Engineer: The target is a thioredoxin-dependent peroxiredoxin from Sutterellaceae, and the site mixes acidic and basic side chains with exposed backbone. How does a nanobody satisfy those polar groups while still fitting closely?

Target sequence: MTDGRDLKAGDKAPDFELMTDAGESVRLSELRGHKVILYFYPEDNTPGCTAQAQDFRDTIKDFKALGYSIYGVSNDNQASHCDFRDRYKLTFPLLCDTDRTVSNLYGVMTEQVKDGKPRIRIERSTFVIDENGVLTHVLRNVVARVHVGELLKLLSGKDA

Starting nanobody: EVQLLESGGGLVQAGDSLRLSCAASGRTFSIFAMGWFRQAPGKEREFVAAIRPRNGRTYYADSVKGRFTISRDNAKNTVYLQMNSLKPEDTAIYYCAADTAFDTEGYKLADLMDYWGQGTQVTVSS

Here is the predicted structure of the unmutated complex.
């Protein structure tokens, strides 16, 4: 049994199907032939998640020039994603992982003990997937306000 | 790789109708948001209409609402633009475009389309 926390570059990205904020399904295996940036974030409309999404929006042309499509994933529902994208004019799909199945599959759900109580959080993570569905980068616990710029440099072959 | 081939353009009189077709070849057509853009001489390429791949939801520029209808036939890998009540200001090169990202607002932005056709001329004389 493959644990999502063991995913590494060279592994096949686990397949899934999720609904977008626009009410359409996306199945990862149907995206063969296209490069994919799949990023997980904790929660719509929070400061870090908003900054990261705005950075992707503002640089999306650069990523598309490198052949990438961008997909954001959180546990928020479609209504929340619609509000988030409308408020900040996001130009890429937001995927609704409301039952956390895909977050668990990619190993981005972690348990924390805070003030003596267990709680679950999303590790801010980015999975870069090539046109054959193979992970080329697995980037975990990234810093929201600098990650997009660093990712773009990494994928353009600068400052890898 | 995806190739898009437009057809159906021509010269018509104001008030006439035309139907444009865009045949897609290559990988899975059913995952593409498809759209039409147009470019008049000396102007930037502008959004005309789009249709989403699965739920079939359609979007139109305000200037064509009520006159133009976009549709798709996934079995034939083809998208259509039915243009009714044509006006001289509809004169332009019409381009078919496709995008795999499924985003809600990106279908209106020419810079975000993954594939383009070669264009077909529509000329509406008064």

Analyst: It begins with CDR2 against the target's Glu24 and CDR3 reaching the target's Lys61, Lys64 and Thr91, numbering sequentially along each chain. All structures and binding changes here are computed, not measured. Each step mutates the best design so far and is compared with it.

Engineer: Does F102W, in CDR3, make binding tighter or looser?

Analyst: Looser, by prediction. The binder's Phe102 rests against the target's Val26, whereas the tryptophan variant has no reliable placement on the target. The larger ring may not fit, and phenylalanine stays.

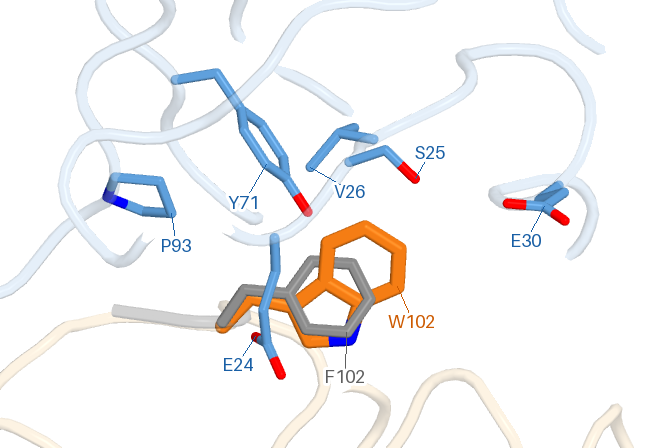
F102W near the target's Val26 and Tyr71, with the old side chain gray, the new one orange and target residues blue. Only one of the repeated predictions is pictured each time, with dashes for its possible hydrogen bonds; only those that persist from model to model count as bonds in the text.

Engineer: How is binding affected by F102V with D114E, both in CDR3?

Analyst: Positively, in the model, and both carry forward. Position 102 leaves the target's Val26 and brushes its Lys64 and Thr91. Position 114 gives up a salt bridge to that lysine and grazes the target's His34, while the binder's Ala101 gains contact with the target's Ser69. A smaller residue at 102 may let the loop settle differently, but neither mutation can be credited alone.

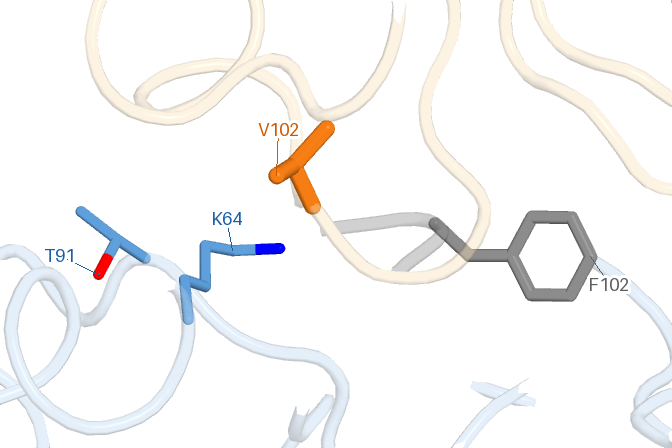
F102V with the target's Lys64 and Thr91, the old binder overlaid on the new pose.

Engineer: Does D111L help or harm?

Analyst: It harms predicted binding badly and is dropped. The binder's Asp111, in CDR3, lies against the target's helical Lys61 and forms a salt bridge with it. Leucine cannot pair with that charge, which probably explains why the modelled complex becomes uncertain.

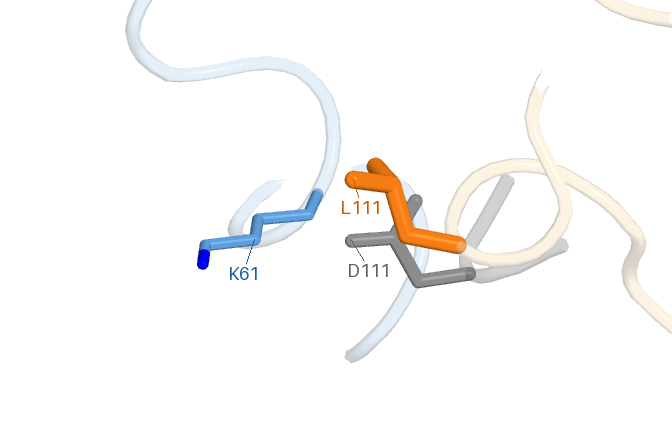
D111L beside the target's Lys61.

Engineer: Is R27D, in CDR1, tolerated without loss of affinity?

Analyst: Yes, predicted affinity is about unchanged. The binder's Arg27 hydrogen-bonds to the backbone of the target's Arg32 and touches its Gly33, while aspartate makes no lasting contact. Those interactions seem dispensable, but with nothing gained, arginine stays.

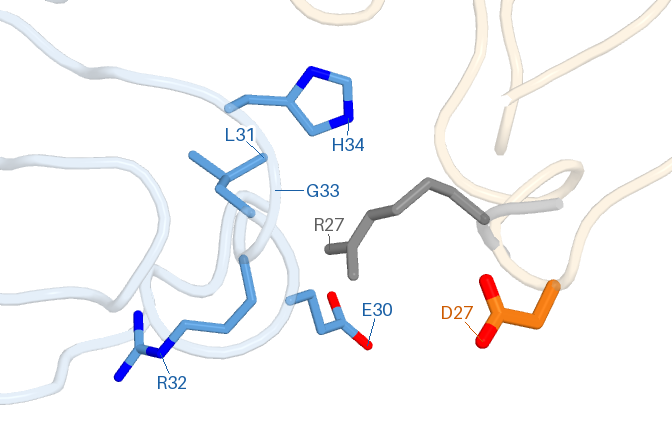
R27D near the target's Arg32, Gly33 and His34.

Engineer: With D99E, is the complex more or less stable?

Analyst: Much less stable, as computed. The binder's Asp99, in CDR3, forms a salt bridge with the target's Lys64, and with glutamate no dependable pose emerges. The charge is the same, so side-chain length seems to matter. Aspartate stays.

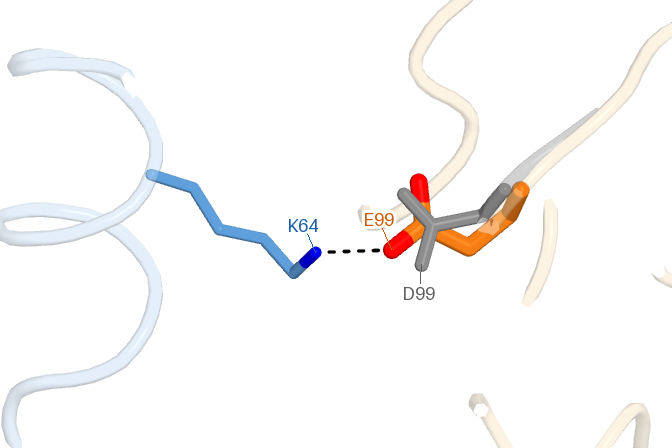
D99E beside the target's Lys64.

Engineer: Does I31M, in CDR1, reduce binding?

Analyst: Yes, predicted binding falls, so isoleucine stays. Methionine lies against the target's Glu30, which isoleucine only skims, but the binder's Ala101 loses the target's Ser69. An unfavorable-looking approach of the binder's Asp103 to the target's Asp21 also disappears. A local gain may be shifting CDR3 at a net cost.

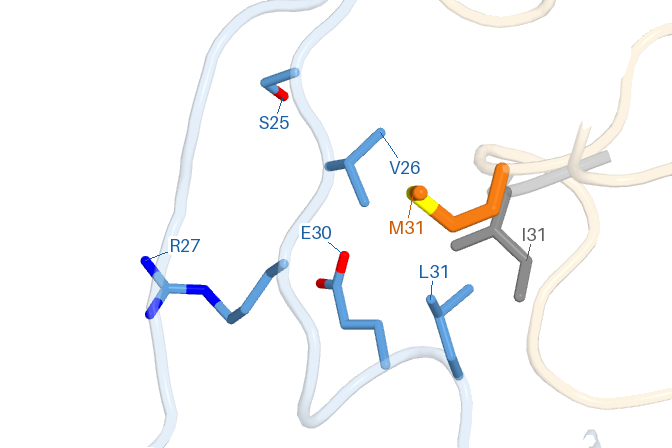
I31M near the target's Glu30 and Leu31.

Engineer: Do R52G and A101P together tighten or loosen binding?

Analyst: They loosen it greatly in the prediction, and neither is kept. The binder's Arg52, in CDR2, sits against the target's Ala22 and Glu24, and its Ala101 against the target's Ser69 and Tyr71. The variant has no trustworthy pose. Glycine removes a side chain and proline constrains the backbone, so either could be responsible.

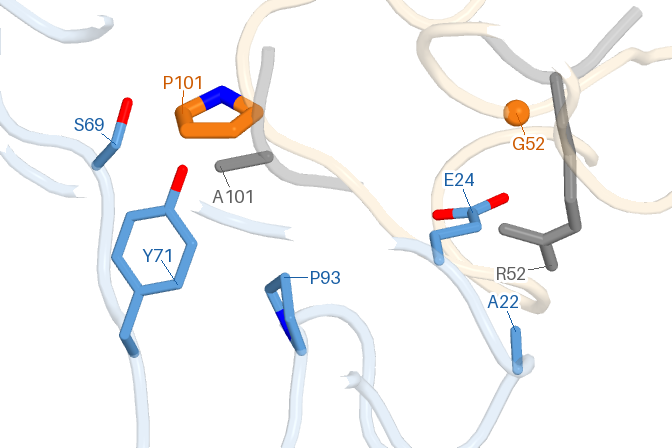
A101P and R52G with the target's Ala22, Glu24, Ser69 and Tyr71.

Engineer: What does R54K, in CDR2, do to binding?

Analyst: Predicted binding improves, and lysine carries forward. Like arginine, it forms a salt bridge with the target's Glu30, rests on the target's Glu24 and bonds to it through the binder's backbone. It also adds a hydrogen bond to the backbone of the target's Ser25. The slimmer cation may suit the space beside this strand.

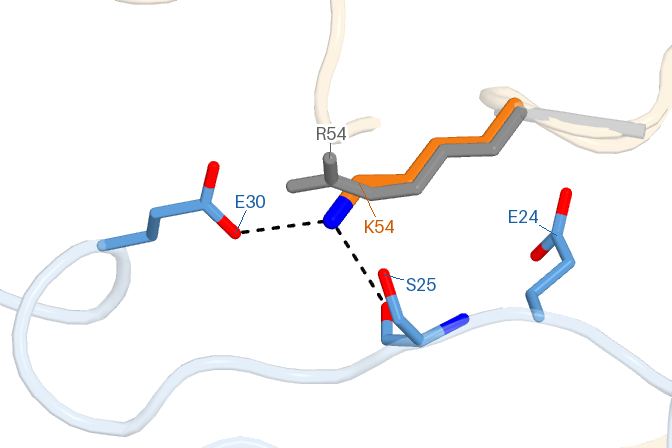
R54K with the target's Glu24, Ser25 and Glu30.

Engineer: Does R52P with Y115F help or harm?

Analyst: The pair harms predicted binding and is set aside. Proline at 52 still touches the target's Glu24 but loses the salt bridge to it and the contact with the target's Ala22, although the binder's Asn55 gains a hydrogen bond to that glutamate. In CDR3, position 115 loses its faint contact with the target's His34. The blame cannot be divided.

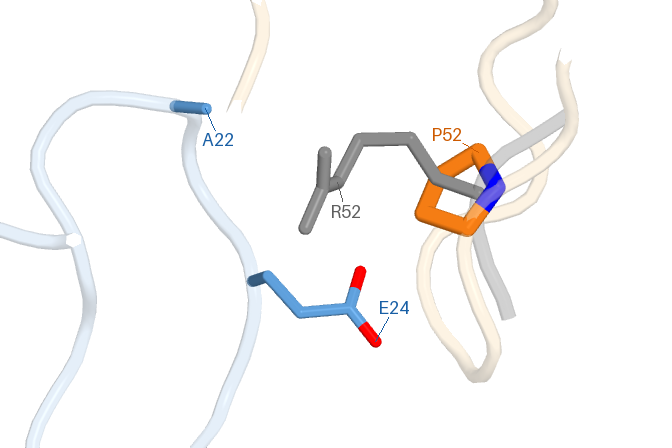
R52P near the target's Ala22 and Glu24.

Engineer: Are T100H and D103G, in CDR3, tolerated together?

Analyst: Yes, predicted affinity even improves, and both carry forward. The binder's Thr100 only skims the target's His34, Ser69 and Tyr71, whereas histidine packs against His34 and hydrogen-bonds to Ser69. Glycine at 103 keeps the backbone-to-backbone hydrogen bond with the target's Thr91. It gives up aspartate's packing and its salt bridge to the target's Arg85, but also removes a negative charge near the target's Asp21. The binder's Phe32 eases off the target's His34. Better fit at 100, less repulsion at 103, or both may explain the gain.

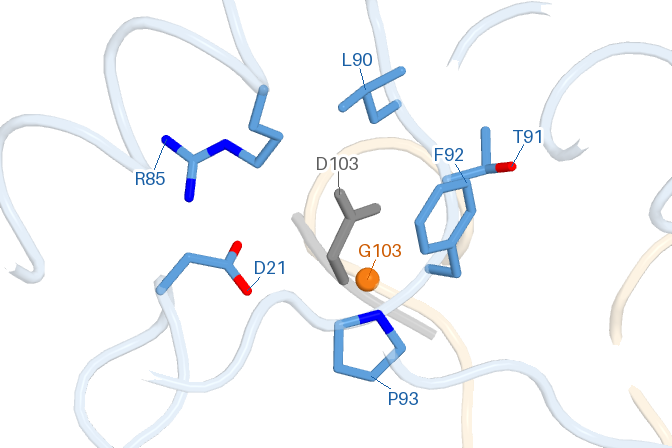
D103G with the target's Asp21, Arg85 and Thr91.

Engineer: Does P53L make the complex more or less stable?

Analyst: Less stable in the model, so proline stays. The binder's Pro53 rests on the target's Glu24, while leucine finds no consistent contact. The binder's Asn55 loses hydrogen bonds to the target's Gly23 and Glu24, and its Ala101 loses the target's Ser69. New CDR1 contacts with the target's Leu31 and His34 do not compensate. Proline probably holds CDR2 in shape.

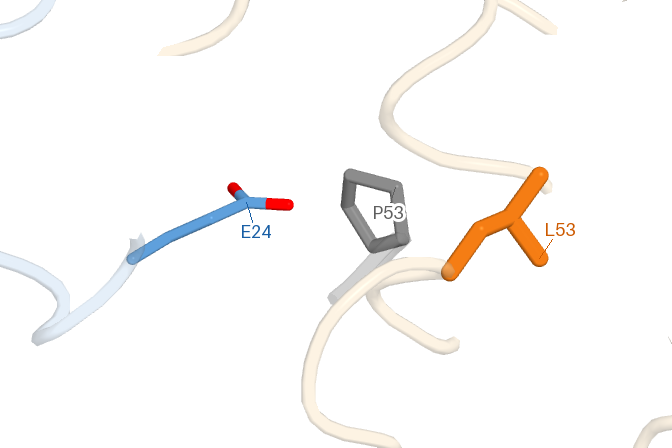
P53L beside the target's Glu24.

Engineer: Does P53K with D99W reduce binding?

Analyst: Yes, sharply by prediction, and both are discarded. They replace the proline on the target's Glu24 and the aspartate paired with the target's Lys64, leaving the pose uncertain. Both positions have already resisted substitution, so either may contribute.

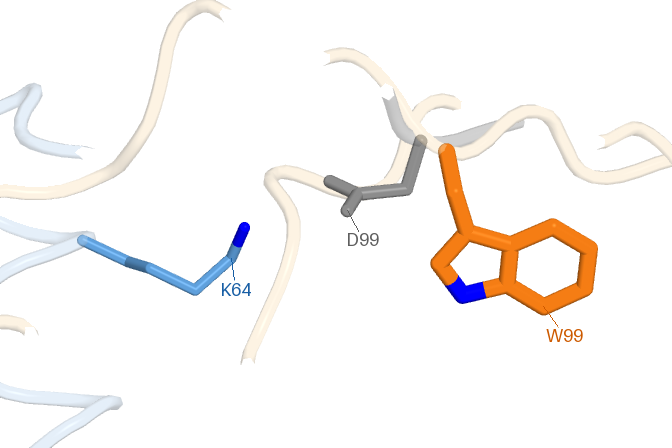
D99W with the target's Lys64, the variant overlaid on the earlier design's pose.

Engineer: Is binding tighter or looser with F32T, in CDR1?

Analyst: Neither; it is predicted to bind about as well. The binder's Phe32 now only grazes the target's His34, and threonine makes no persistent contact, so there seems little to lose. Phenylalanine stays.

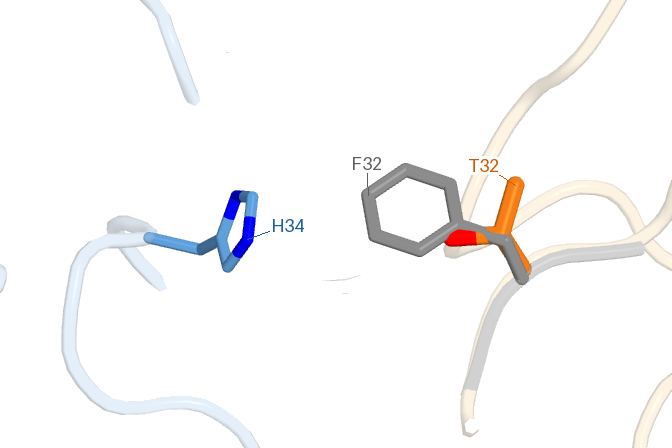
F32T near the target's His34.

Engineer: How does R52L affect binding?

Analyst: Favorably, as computed, and leucine carries forward. It keeps the packing on the target's Glu24 without arginine's salt bridge. The binder's Asn55 gains a hydrogen bond to that glutamate, and its Lys54 settles against the target's Ser25. The proline variant gains the same asparagine bond yet fares worse, so leucine's shape or backbone freedom may matter too.

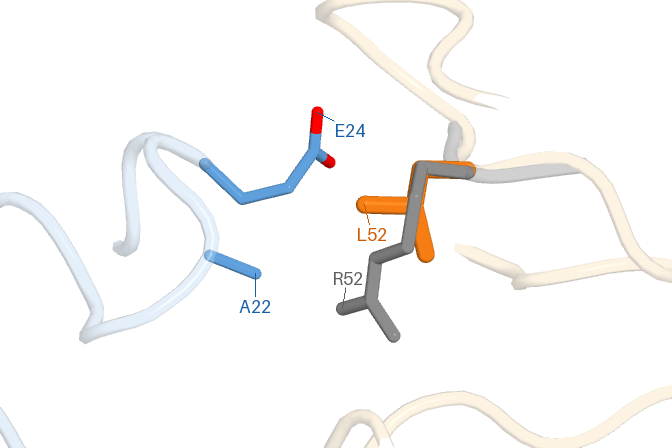
R52L near the target's Ala22 and Glu24.

Engineer: Does L112F, in CDR3, help or harm?

Analyst: It harms predicted binding severely, so leucine stays. Both side chains lie against the target's Ile60, Lys61, Lys64 and Thr91, so the contacts do not explain the loss. The rigid ring may simply fit this spot poorly.

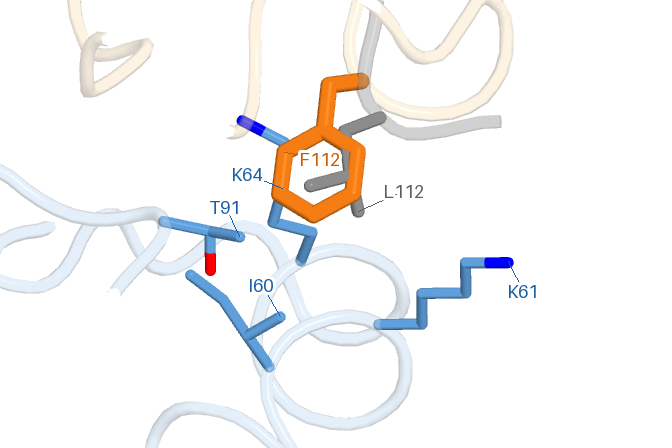
L112F with the target's Ile60, Lys61, Lys64 and Thr91.

Engineer: Is N55R with E105D tolerated?

Analyst: No, predicted affinity drops, and neither is kept. Arginine at 55 reaches the target's Met19 but loses asparagine's side-chain bond to the target's Glu24 and its bond to the target's Ala22 backbone. The binder's Lys54 also loses its bond to the target's Ser25. In CDR3, the shorter Asp105 loses contact with the target's Lys89 and Thr91 while remaining near the target's like-charged Asp86. Either mutation could be costly.

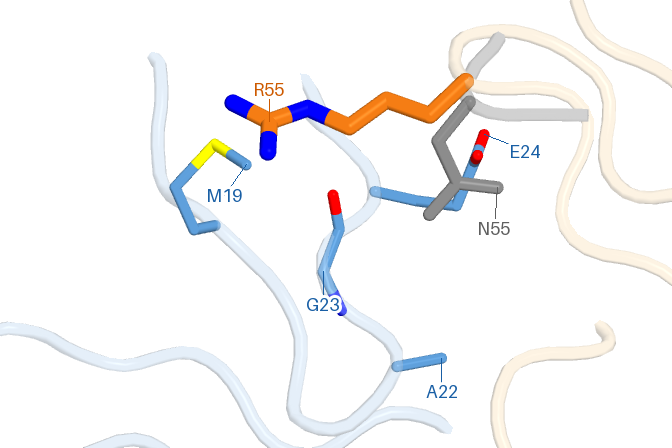
N55R with the target's Met19, Ala22, Gly23 and Glu24.

Engineer: With T104I and G106L in CDR3, is the complex more or less stable?

Analyst: Far less stable, by prediction, so both are dropped. Position 104 still lies against the target's Arg85, and 106 still just brushes the target's Thr91. The contacts offer no explanation, though added bulk could strain the loop.

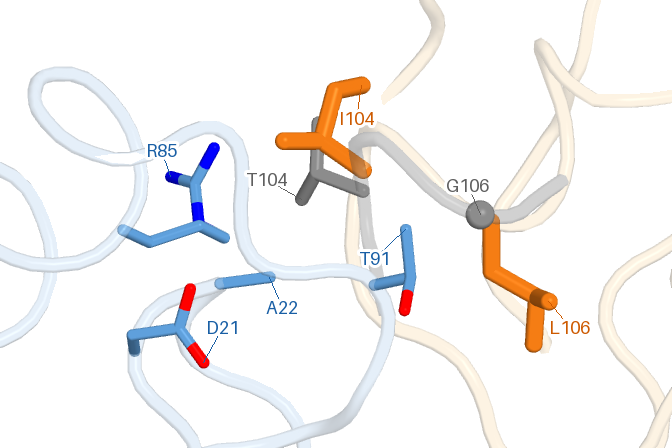
T104I and G106L with the target's Arg85 and Thr91.

Engineer: Does T104D reduce binding?

Analyst: Yes, predicted binding weakens, and threonine stays. Aspartate keeps the contact with the target's Arg85 and adds a salt bridge, so the contacts alone do not account for the loss. The bridge may not repay the cost of stripping water from a carboxylate.

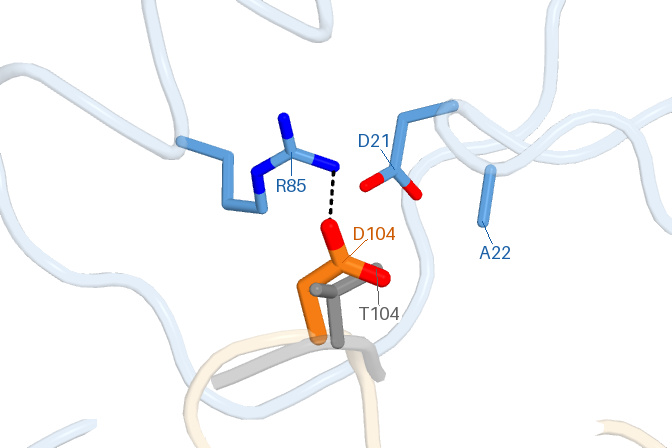
T104D with the target's Asp21, Ala22 and Arg85.

Engineer: Which design is best overall?

Analyst: The one carrying R52L, R54K, T100H, F102V, D103G and D114E. It is predicted to bind far better than the start, with a confidently modelled interface.

Final sequence: EVQLLESGGGLVQAGDSLRLSCAASGRTFSIFAMGWFRQAPGKEREFVAAILPKNGRTYYADSVKGRFTISRDNAKNTVYLQMNSLKPEDTAIYYCAADHAVGTEGYKLADLMEYWGQGTQVTVSS

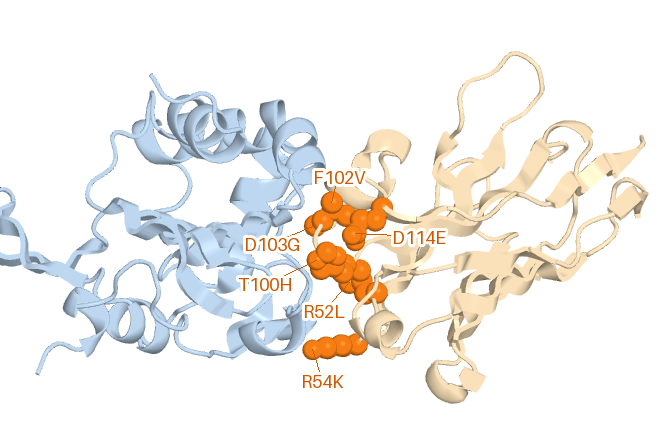
The whole final complex, with the target pale blue, the binder pale orange and side chains that differ from the start as orange spheres.

Engineer: So what does this target want from a binder?

Analyst: The predictions favor a CDR2 that follows the target's strand around Glu24, using the binder's Leu52 and Pro53 for packing, Lys54 to pair with the target's Glu30, and Asn55 for hydrogen bonds. In CDR3, they favor aspartates at 99 and 111 facing the target's Lys64 and Lys61, with leucine at 112 packed against both lysines. The binder's His100, Val102 and Gly103 suit the surface spanning the target's His34, Ser69, Lys64 and Thr91, though each arrives with another mutation. Binder positions 27 and 32 seem to matter little.

They disfavor larger rings at binder positions 102 and 112, a longer acid at 99, leucine at 53 or 111, and aspartate at 104. Salt bridges deserve individual judgment: those from the binder's Asp99 and Asp111 appear important, but one at 52 is dispensable, and adding one at 104 comes with weaker predicted binding.